# Editing a minibinder against a carbohydrate-binding family 9-like protein

The target is a carbohydrate-binding family 9-like protein from *Ruthenibacterium lactatiformans*.

Target sequence: MSSTKWTQIFNIGQYPWGGQYRPRAFAVARATETTLEIILWCEEPFVTPACKKANGPVYLDSCLEAFVMFYPQYTEGYINFEMNALGTLLLQFGEGRHDRRFLRPGTDALFPKVVPFQAARKWGVKLEVPFLFAQKIYGLAETVNIRNIRANFYKCGDCPGKEHYACWIPPQTTEPDFHRPESFQRIL

Starting minibinder: MTVEERLQRAAMHATAIDAMLLAEAIQHIRENPSLDSLEEFVREKMADYPEALELALRAIRETREDQ

Structure prediction before any mutation:
Amino acid sequence: MSSTKWTQIFNIGQYPWGGQYRPRAFAVARATETTLEIILWCEEPFVTPACKKANGPVYLDSCLEAFVMFYPQYTEGYINFEMNALGTLLLQFGEGRHDRRFLRPGTDALFPKVVPFQAARKWGVKLEVPFLFAQKIYGLAETVNIRNIRANFYKCGDCPGKEHYACWIPPQTTEPDFHRPESFQRIL
Amino acid sequence: MTVEERLQRAAMHATAIDAMLLAEAIQHIRENPSLDSLEEFVREKMADYPEALELALRAIRETREDQ
Repeated sequence: MSSTKWTQIFNIGQYPWGGQYRPRAFAVARATETTLEIILWCEEPFVTPACKKANGPVYLDSCLEAFVMFYPQYTEGYINFEMNALGTLLLQFGEGRHDRRFLRPGTDALFPKVVPFQAARKWGVKLEVPFLFAQKIYGLAETVNIRNIRANFYKCGDCPGKEHYACWIPPQTTEPDFHRPESFQRIL
Repeated sequence: MTVEERLQRAAMHATAIDAMLLAEAIQHIRENPSLDSLEEFVREKMADYPEALELALRAIRETREDQ
């Protein structure tokens, strides 16, 4: 399979739960023969995040997130990738908010990579997820079919006075809840 | 080849920050289909990013040469 082009910009611009602080945020995605690549960025000045530990509470910082369902034809299981401006990565796998397991960073070349970047009044991350990593996490023999991938993208932060929860596709909930796989859409 | 297609090819091989900047240029030309408007946009937004700017200006120049 050859590489795809970058998608159109996915606008992480829906604030279904309100709030005054609403930085603009965006994502694009593509697939290579081996890897799902996602670039997320936001129009928010860089502030050094407090969380520097893998699988730590990056959502307490300003955070860009991709929730990705690699095998929607078989399971509602998805991997949540949550990243702050240093590229600190929290990731879990499960079928809902409460039945999730953390995925440990290893020395494995297949573990997802996060490359942070900054620009004037912007910061972002490039996330690279090998399809073989996803296949291993799901425990499936079938290779990922990129046309089936479903995802949603989010921007959040819990800093006092700057609390925010933005979505590409807004879940139908009364309180902030990003763990709504029914809201995920095809991206490729 | 359209200017959008040239920008896409450049973005596929660029660093993350240059790919992001080129994606913004692609969005601009979709919303404002004018090469002059695109050139103004990239010169303003990529002023501090010479690699992205050169990739974008090359795409614009090559598109103009084909027209």

All structures and binding effects here are computed predictions that experiments would have to confirm.

## Helix 2 near the target's Ile9 and Trp41

Round 1 makes the edit Q27V in the binder's second helix, where Gln27 rests against the target's Ile9. The edit is predicted to be very harmful, and the variant has no reliable bound pose. Valine is shorter than glutamine and, because it branches close to the backbone, less suited to a helix. Either property could matter.

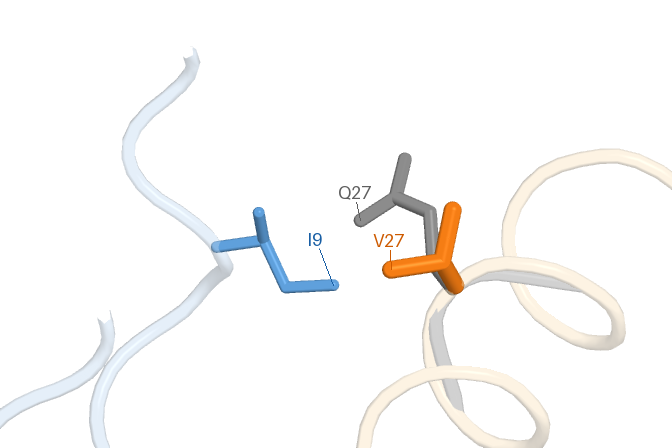
Q27V overlaid on the parent's pose near Ile9, with the old side chain gray, the new one orange and target residues blue. Only one of the repeated predictions is pictured each time, with dashes for its possible hydrogen bonds; the discussion ignores those that don't recur across predictions.

Round 2 tries E24F. The binder's Glu24 hydrogen-bonds to the target's Trp41 and forms a salt bridge with Lys122, though it also lies near the like-charged Glu43. This too is predicted to be very harmful, with no convincing placement on the target. Phenylalanine can make neither polar interaction, and its ring may be hard to accommodate.

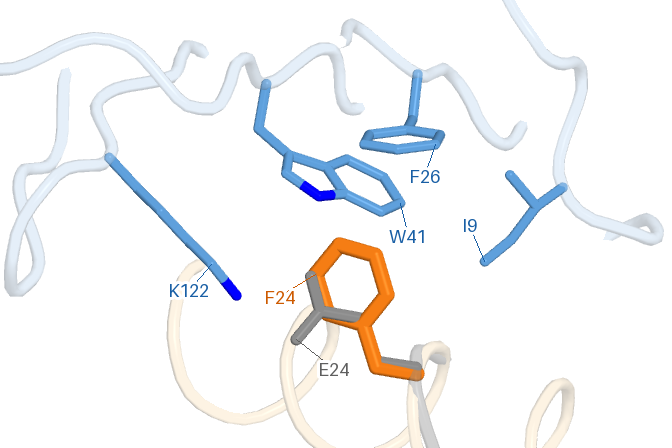
E24F overlaid on the parent's pose, with the target's Ile9, Phe26, Trp41 and Lys122.

## The polar contacts of both helices

Round 3 makes E5T in helix 1, where Glu5 only grazes the target's Lys5. The prediction is that the edit is harmful. Thr5 keeps no consistent contact with the target. So light a contact explains little, but the loss of a negative charge near lysine, or threonine's weaker helix preference, may contribute.

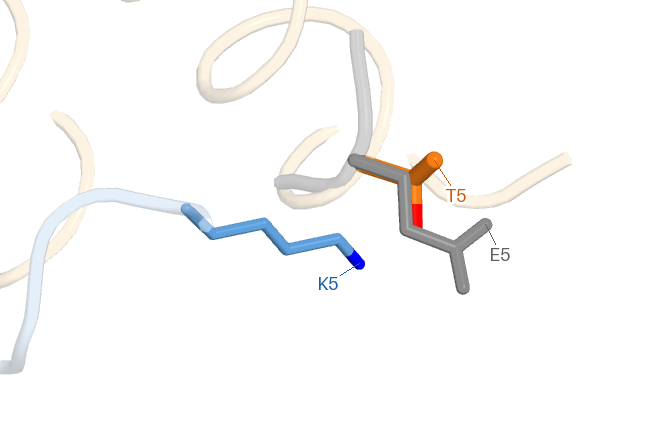
E5T beside the target's Lys5.

In round 4, E24Q replaces the glutamate that binds the target's Trp41 and Lys122 with a neutral amide of similar size. It is predicted to be harmful. Gln24 merely brushes Ile9, Trp41 and Lys122. Since the shape hardly changes, the charge probably matters, and pairing with Lys122 seems to outweigh any repulsion from Glu43.

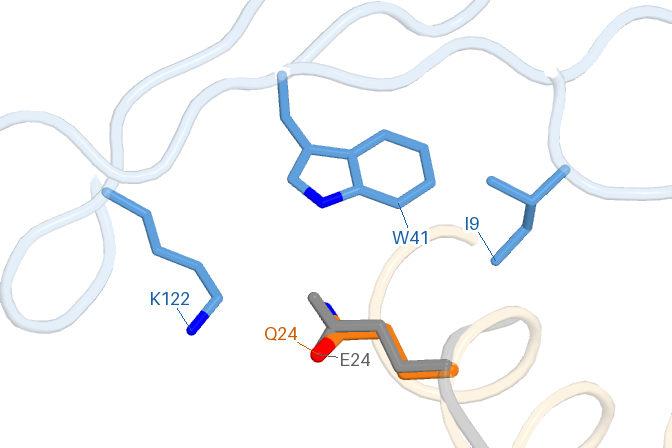
E24Q with the target's Ile9, Trp41 and Lys122.

Round 5 shortens a helix 1 side chain with Q8N. Gln8 lies against the target's Lys5 and Trp6 and hydrogen-bonds to the Trp6 backbone. The edit is predicted to be helpful, and the variant becomes the parent sequence. Asn8 retains the Lys5 contact and the hydrogen bond, though in this model it no longer packs against Trp6. A shorter amide may make the same bond with less flexibility to give up, but the contacts show no clear gain.

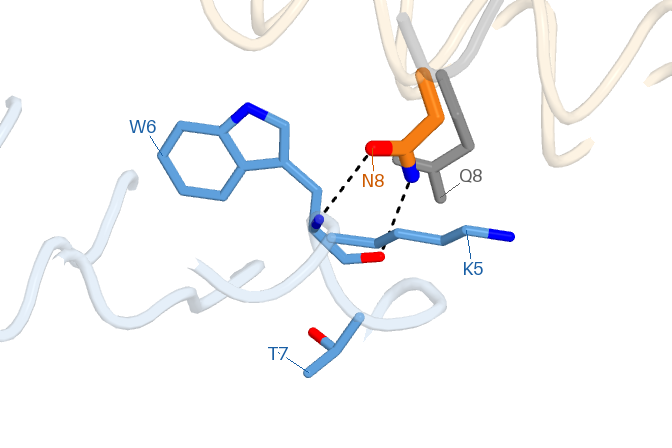
Q8N with the target's Lys5, Trp6 and Thr7.

## Nonpolar side chains facing Trp6, Trp41 and Phe117

Round 6 tests M20V in helix 2. The binder's Met20 lies against two aromatic target residues, Trp41 and Phe117. A very harmful effect is predicted, and no dependable complex emerges. Methionine is long and flexible enough to fit against both rings, whereas valine probably falls short.

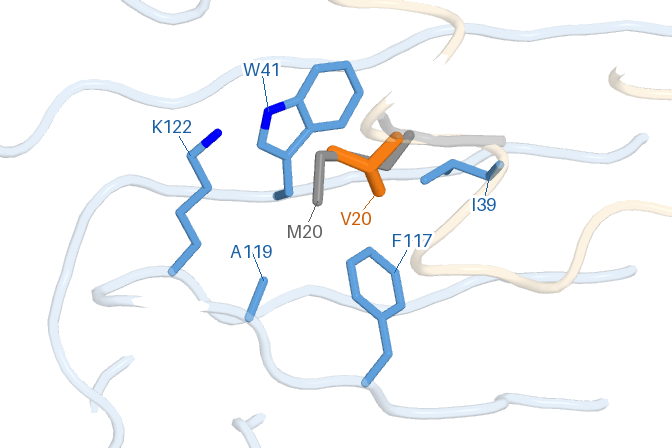
M20V overlaid on the parent's pose, with the target's Ile39, Trp41, Phe117, Ala119 and Lys122.

Round 7 introduces A11I in helix 1, where the backbone of Ala11 hydrogen-bonds to the target's Trp6. The edit is predicted to be very harmful, leaving the binding pose uncertain. A backbone hydrogen bond requires a close approach, which the bulk of isoleucine may prevent.

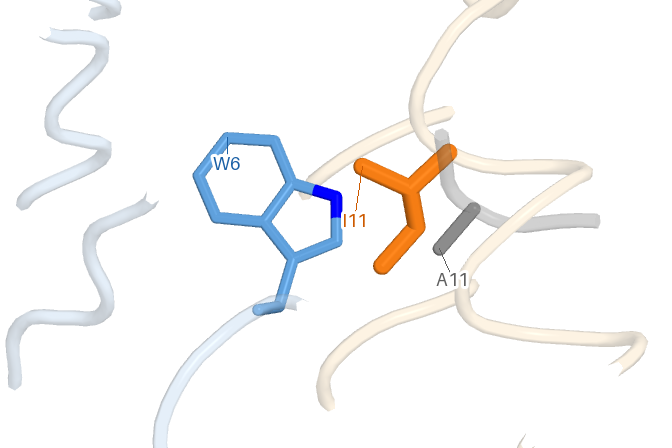
A11I beside the target's Trp6.

In round 8 the edit is A23L. Ala23, in helix 2, makes only glancing contact with the target's Ile9, Val28 and Trp41. This change is predicted to be very helpful and joins Asn8 in the parent sequence. Leu23 packs against Trp6 and Val28, probably filling nonpolar space that alanine leaves empty. The gain comes even though the binder's loop residue Tyr49 loses its contact with the target's Ala119.

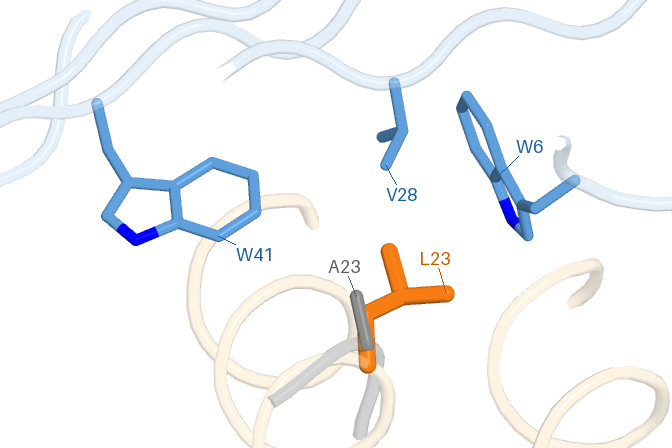
A23L with the target's Trp6, Val28 and Trp41.

Round 9 makes I17A, trimming a helix 2 residue that contacts the target's Phe117 and Ala119. The edit is predicted to be helpful, so Ala17 is carried forward as well. It still touches Phe117, while the binder's Met20 and Tyr49 now both pack against Ala119, and Tyr49 gains a hydrogen bond to the backbone of the target's Ala120. Removing bulk may let these other binder residues settle closer to the target's surface.

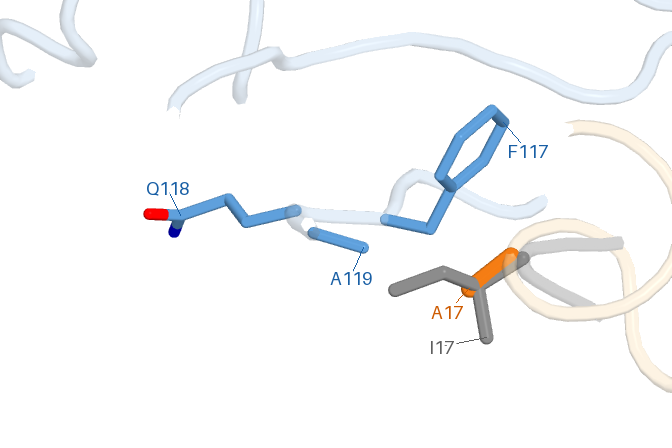
I17A with the target's Phe117, Gln118 and Ala119.

Round 10 tries L23N, putting a polar amide where leucine meets the target's Trp6 and Val28. It is predicted to be harmful. Asn23 touches the same two residues, and the binder's Gln27 picks up a contact with Ile9, but the Met20 contact with Ala119 and the Tyr49 packing against Ala120 disappear. The likely problem is chemical: an amide gives up hydrogen bonds to water and gets little back from a largely nonpolar patch.

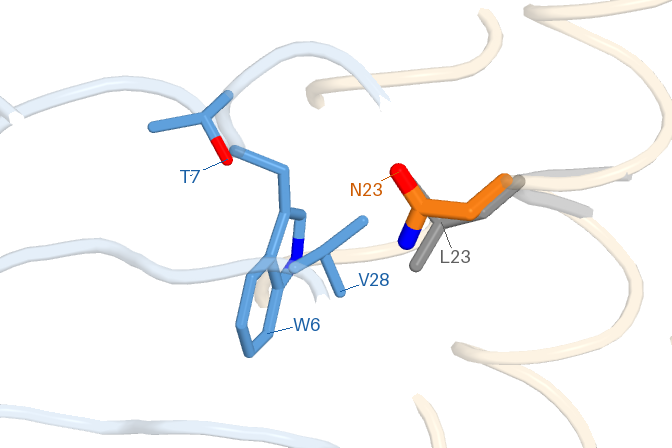
L23N with the target's Trp6, Thr7 and Val28.

## Positions facing the target's Lys122 and Arg30

Round 11 makes E24H at the glutamate paired with the target's Trp41 and Lys122. The predicted effect is harmful. His24 keeps a hydrogen bond to Trp41 and packs against Ile9, Phe26 and Trp41, and the binder's Leu23 also reaches Ile9. The salt bridge is gone, however, as is the packing of Met20 against Ala119 and Tyr49 against Ala120. Extra packing apparently cannot substitute for the negative charge.

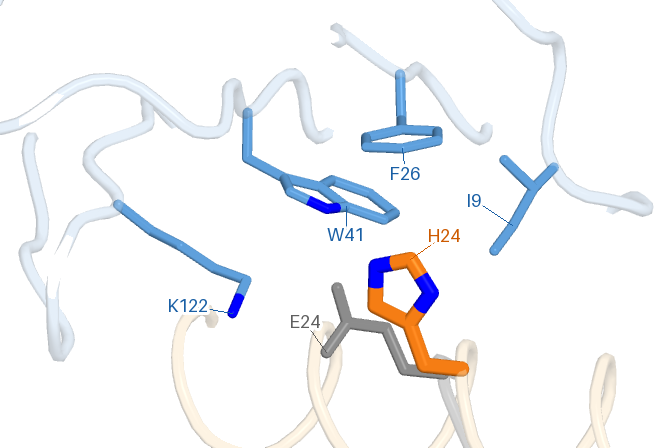
E24H with the target's Ile9, Phe26, Trp41 and Lys122.

Round 12 brings M12D to helix 1, where Met12 lies along the target's Lys5 and Arg30. The edit is predicted to be very harmful. Asp12 forms a salt bridge and a backbone hydrogen bond with Arg30, but methionine's packing is lost. So is the contact that the parent's Asn8 now makes with Trp6, along with the same Met20 and Tyr49 contacts. Lysine and arginine have long hydrocarbon stems, and covering these may be worth more here than pairing with a charged tip.

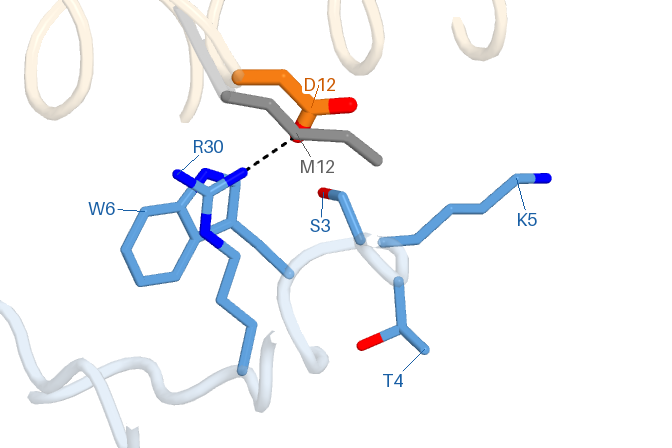
M12D with the target's Ser3, Thr4, Lys5, Trp6 and Arg30.

## Helix 2 along the target's strands

Round 13 enlarges a helix 2 residue with A19I. Ala19 only just reaches the target's Ile39. The edit is predicted to be very harmful. Ile19 packs against Trp6 and Ile39, while Met20 and Tyr49 again lose their packing against Ala119 and Ala120. The branched side chain may wedge the helix away from the target, so a light contact need not mean there is room to spare.

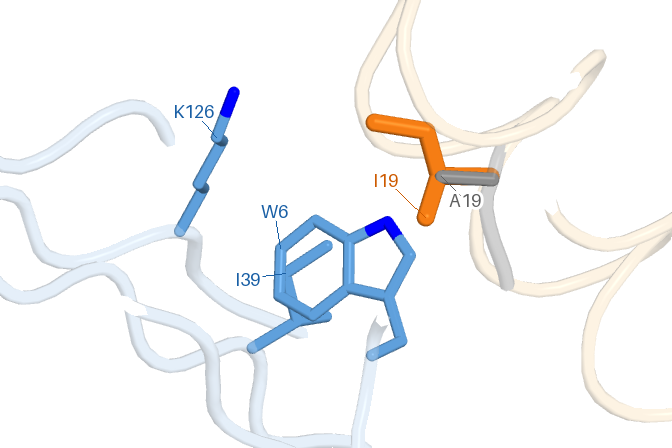
A19I with the target's Trp6, Ile39 and Lys126.

Round 14 tests A16W, where the binder's Ala16 sits against the target's Phe117 and Lys126. The prediction is a very harmful change, with no trustworthy bound arrangement. Where a single methyl group already meets the target, tryptophan's double ring probably has nowhere to go.

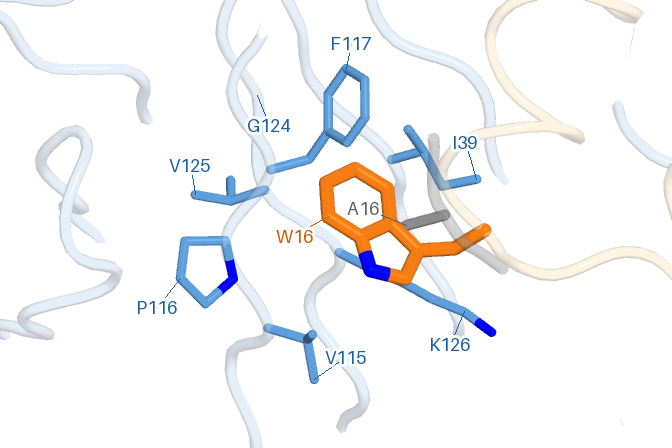
A16W with the target's Ile39, Val115, Pro116, Phe117, Gly124, Val125 and Lys126.

In round 15, E24K reverses the charge of the residue that binds the target's Trp41 and Lys122. This is predicted to be very harmful. Lys24 makes neither bond and lies near the target's positively charged Arg24, and the same Met20 and Tyr49 contacts drop out. Phenylalanine, glutamine, histidine and lysine all fare worse than glutamate, which suggests that this position needs a negative charge.

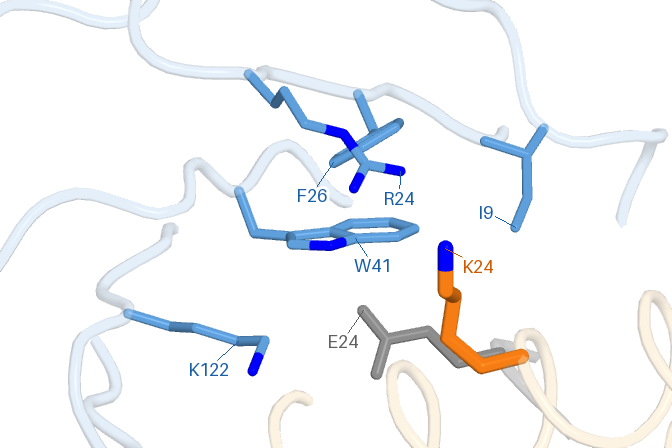
E24K with the target's Ile9, Arg24, Phe26, Trp41 and Lys122.

Round 16 makes L23M, exchanging the leucine against the target's Trp6 and Val28 for another nonpolar residue. The edit is predicted to be harmless, with no clear gain, so the parent sequence keeps leucine. Met23 contacts the same pair, and Gln27 touches Ile9, as it does in the asparagine variant. Position 23 therefore seems to need nonpolar bulk more than one exact shape. The Met20 contact with Ala119 and the Tyr49 packing against Ala120 vanish here too, so their loss alone is unlikely to explain the harm in other rounds.

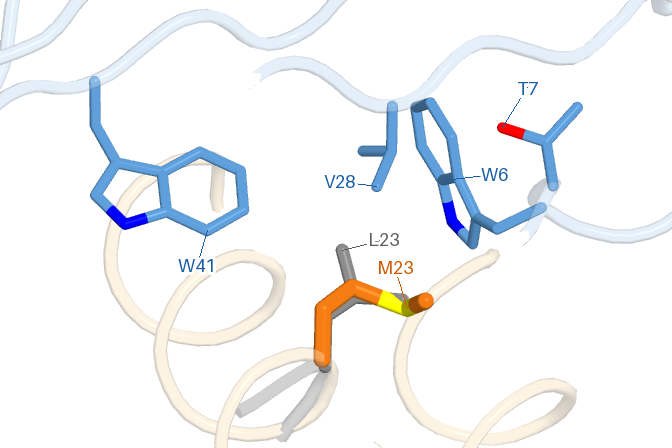
L23M with the target's Trp6, Thr7, Val28 and Trp41.

Round 17 tries A16V, adding two methyl groups to the alanine that touches the target's Phe117 and Lys126. Even this modest enlargement is predicted to be very harmful. Val16 keeps both contacts and adds Ile39 and Val115, while the same Met20 and Tyr49 contacts are lost. Taken with the tryptophan result, this suggests a tight site where added contacts reflect crowding.

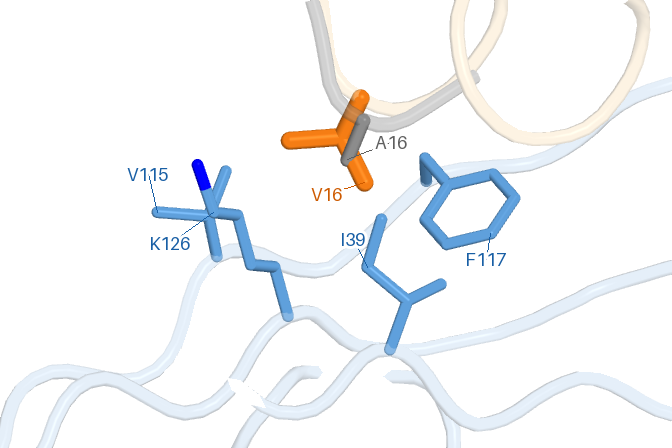
A16V with the target's Ile39, Val115, Phe117 and Lys126.

## The whole interface

The best design is the parent sequence from round 9, carrying Q8N, I17A and A23L. Its modelled interface is confident, and its predicted binding is far better than that of the starting design.

Final minibinder: MTVEERLNRAAMHATAADAMLLLEAIQHIRENPSLDSLEEFVREKMADYPEALELALRAIRETREDQ

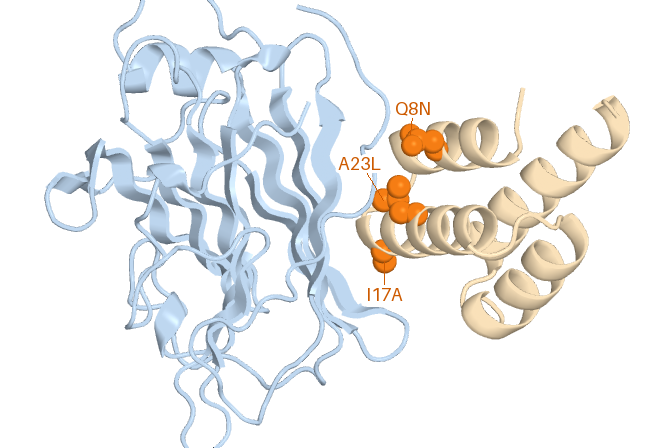
The final complex, with the target pale blue, the binder pale orange and the side chains that differ from the start shown as orange spheres.

The predictions favor long nonpolar side chains at three binder positions: Met12 along the target's Lys5 and Arg30, Met20 against Trp41 and Phe117, and leucine or methionine at 23 against Trp6 and Val28. They favor alanine at binder positions 11, 16, 17 and 19, where the helices appear to need a close approach.

The favored polar anchors are the binder's Asn8, bonded to the backbone of the target's Trp6, and Glu24, bonded to Trp41 and Lys122. The binder's Tyr49 adds contacts at the target's Ala119 and Ala120, though no edit tests it. Glu5 and Gln27 are each preferred to the one alternative tried.

The predictions argue against enlarging those alanines, shortening Met20, placing a short polar side chain at 12 or 23, or giving up the negative charge at 24, even when the substitute makes new contacts.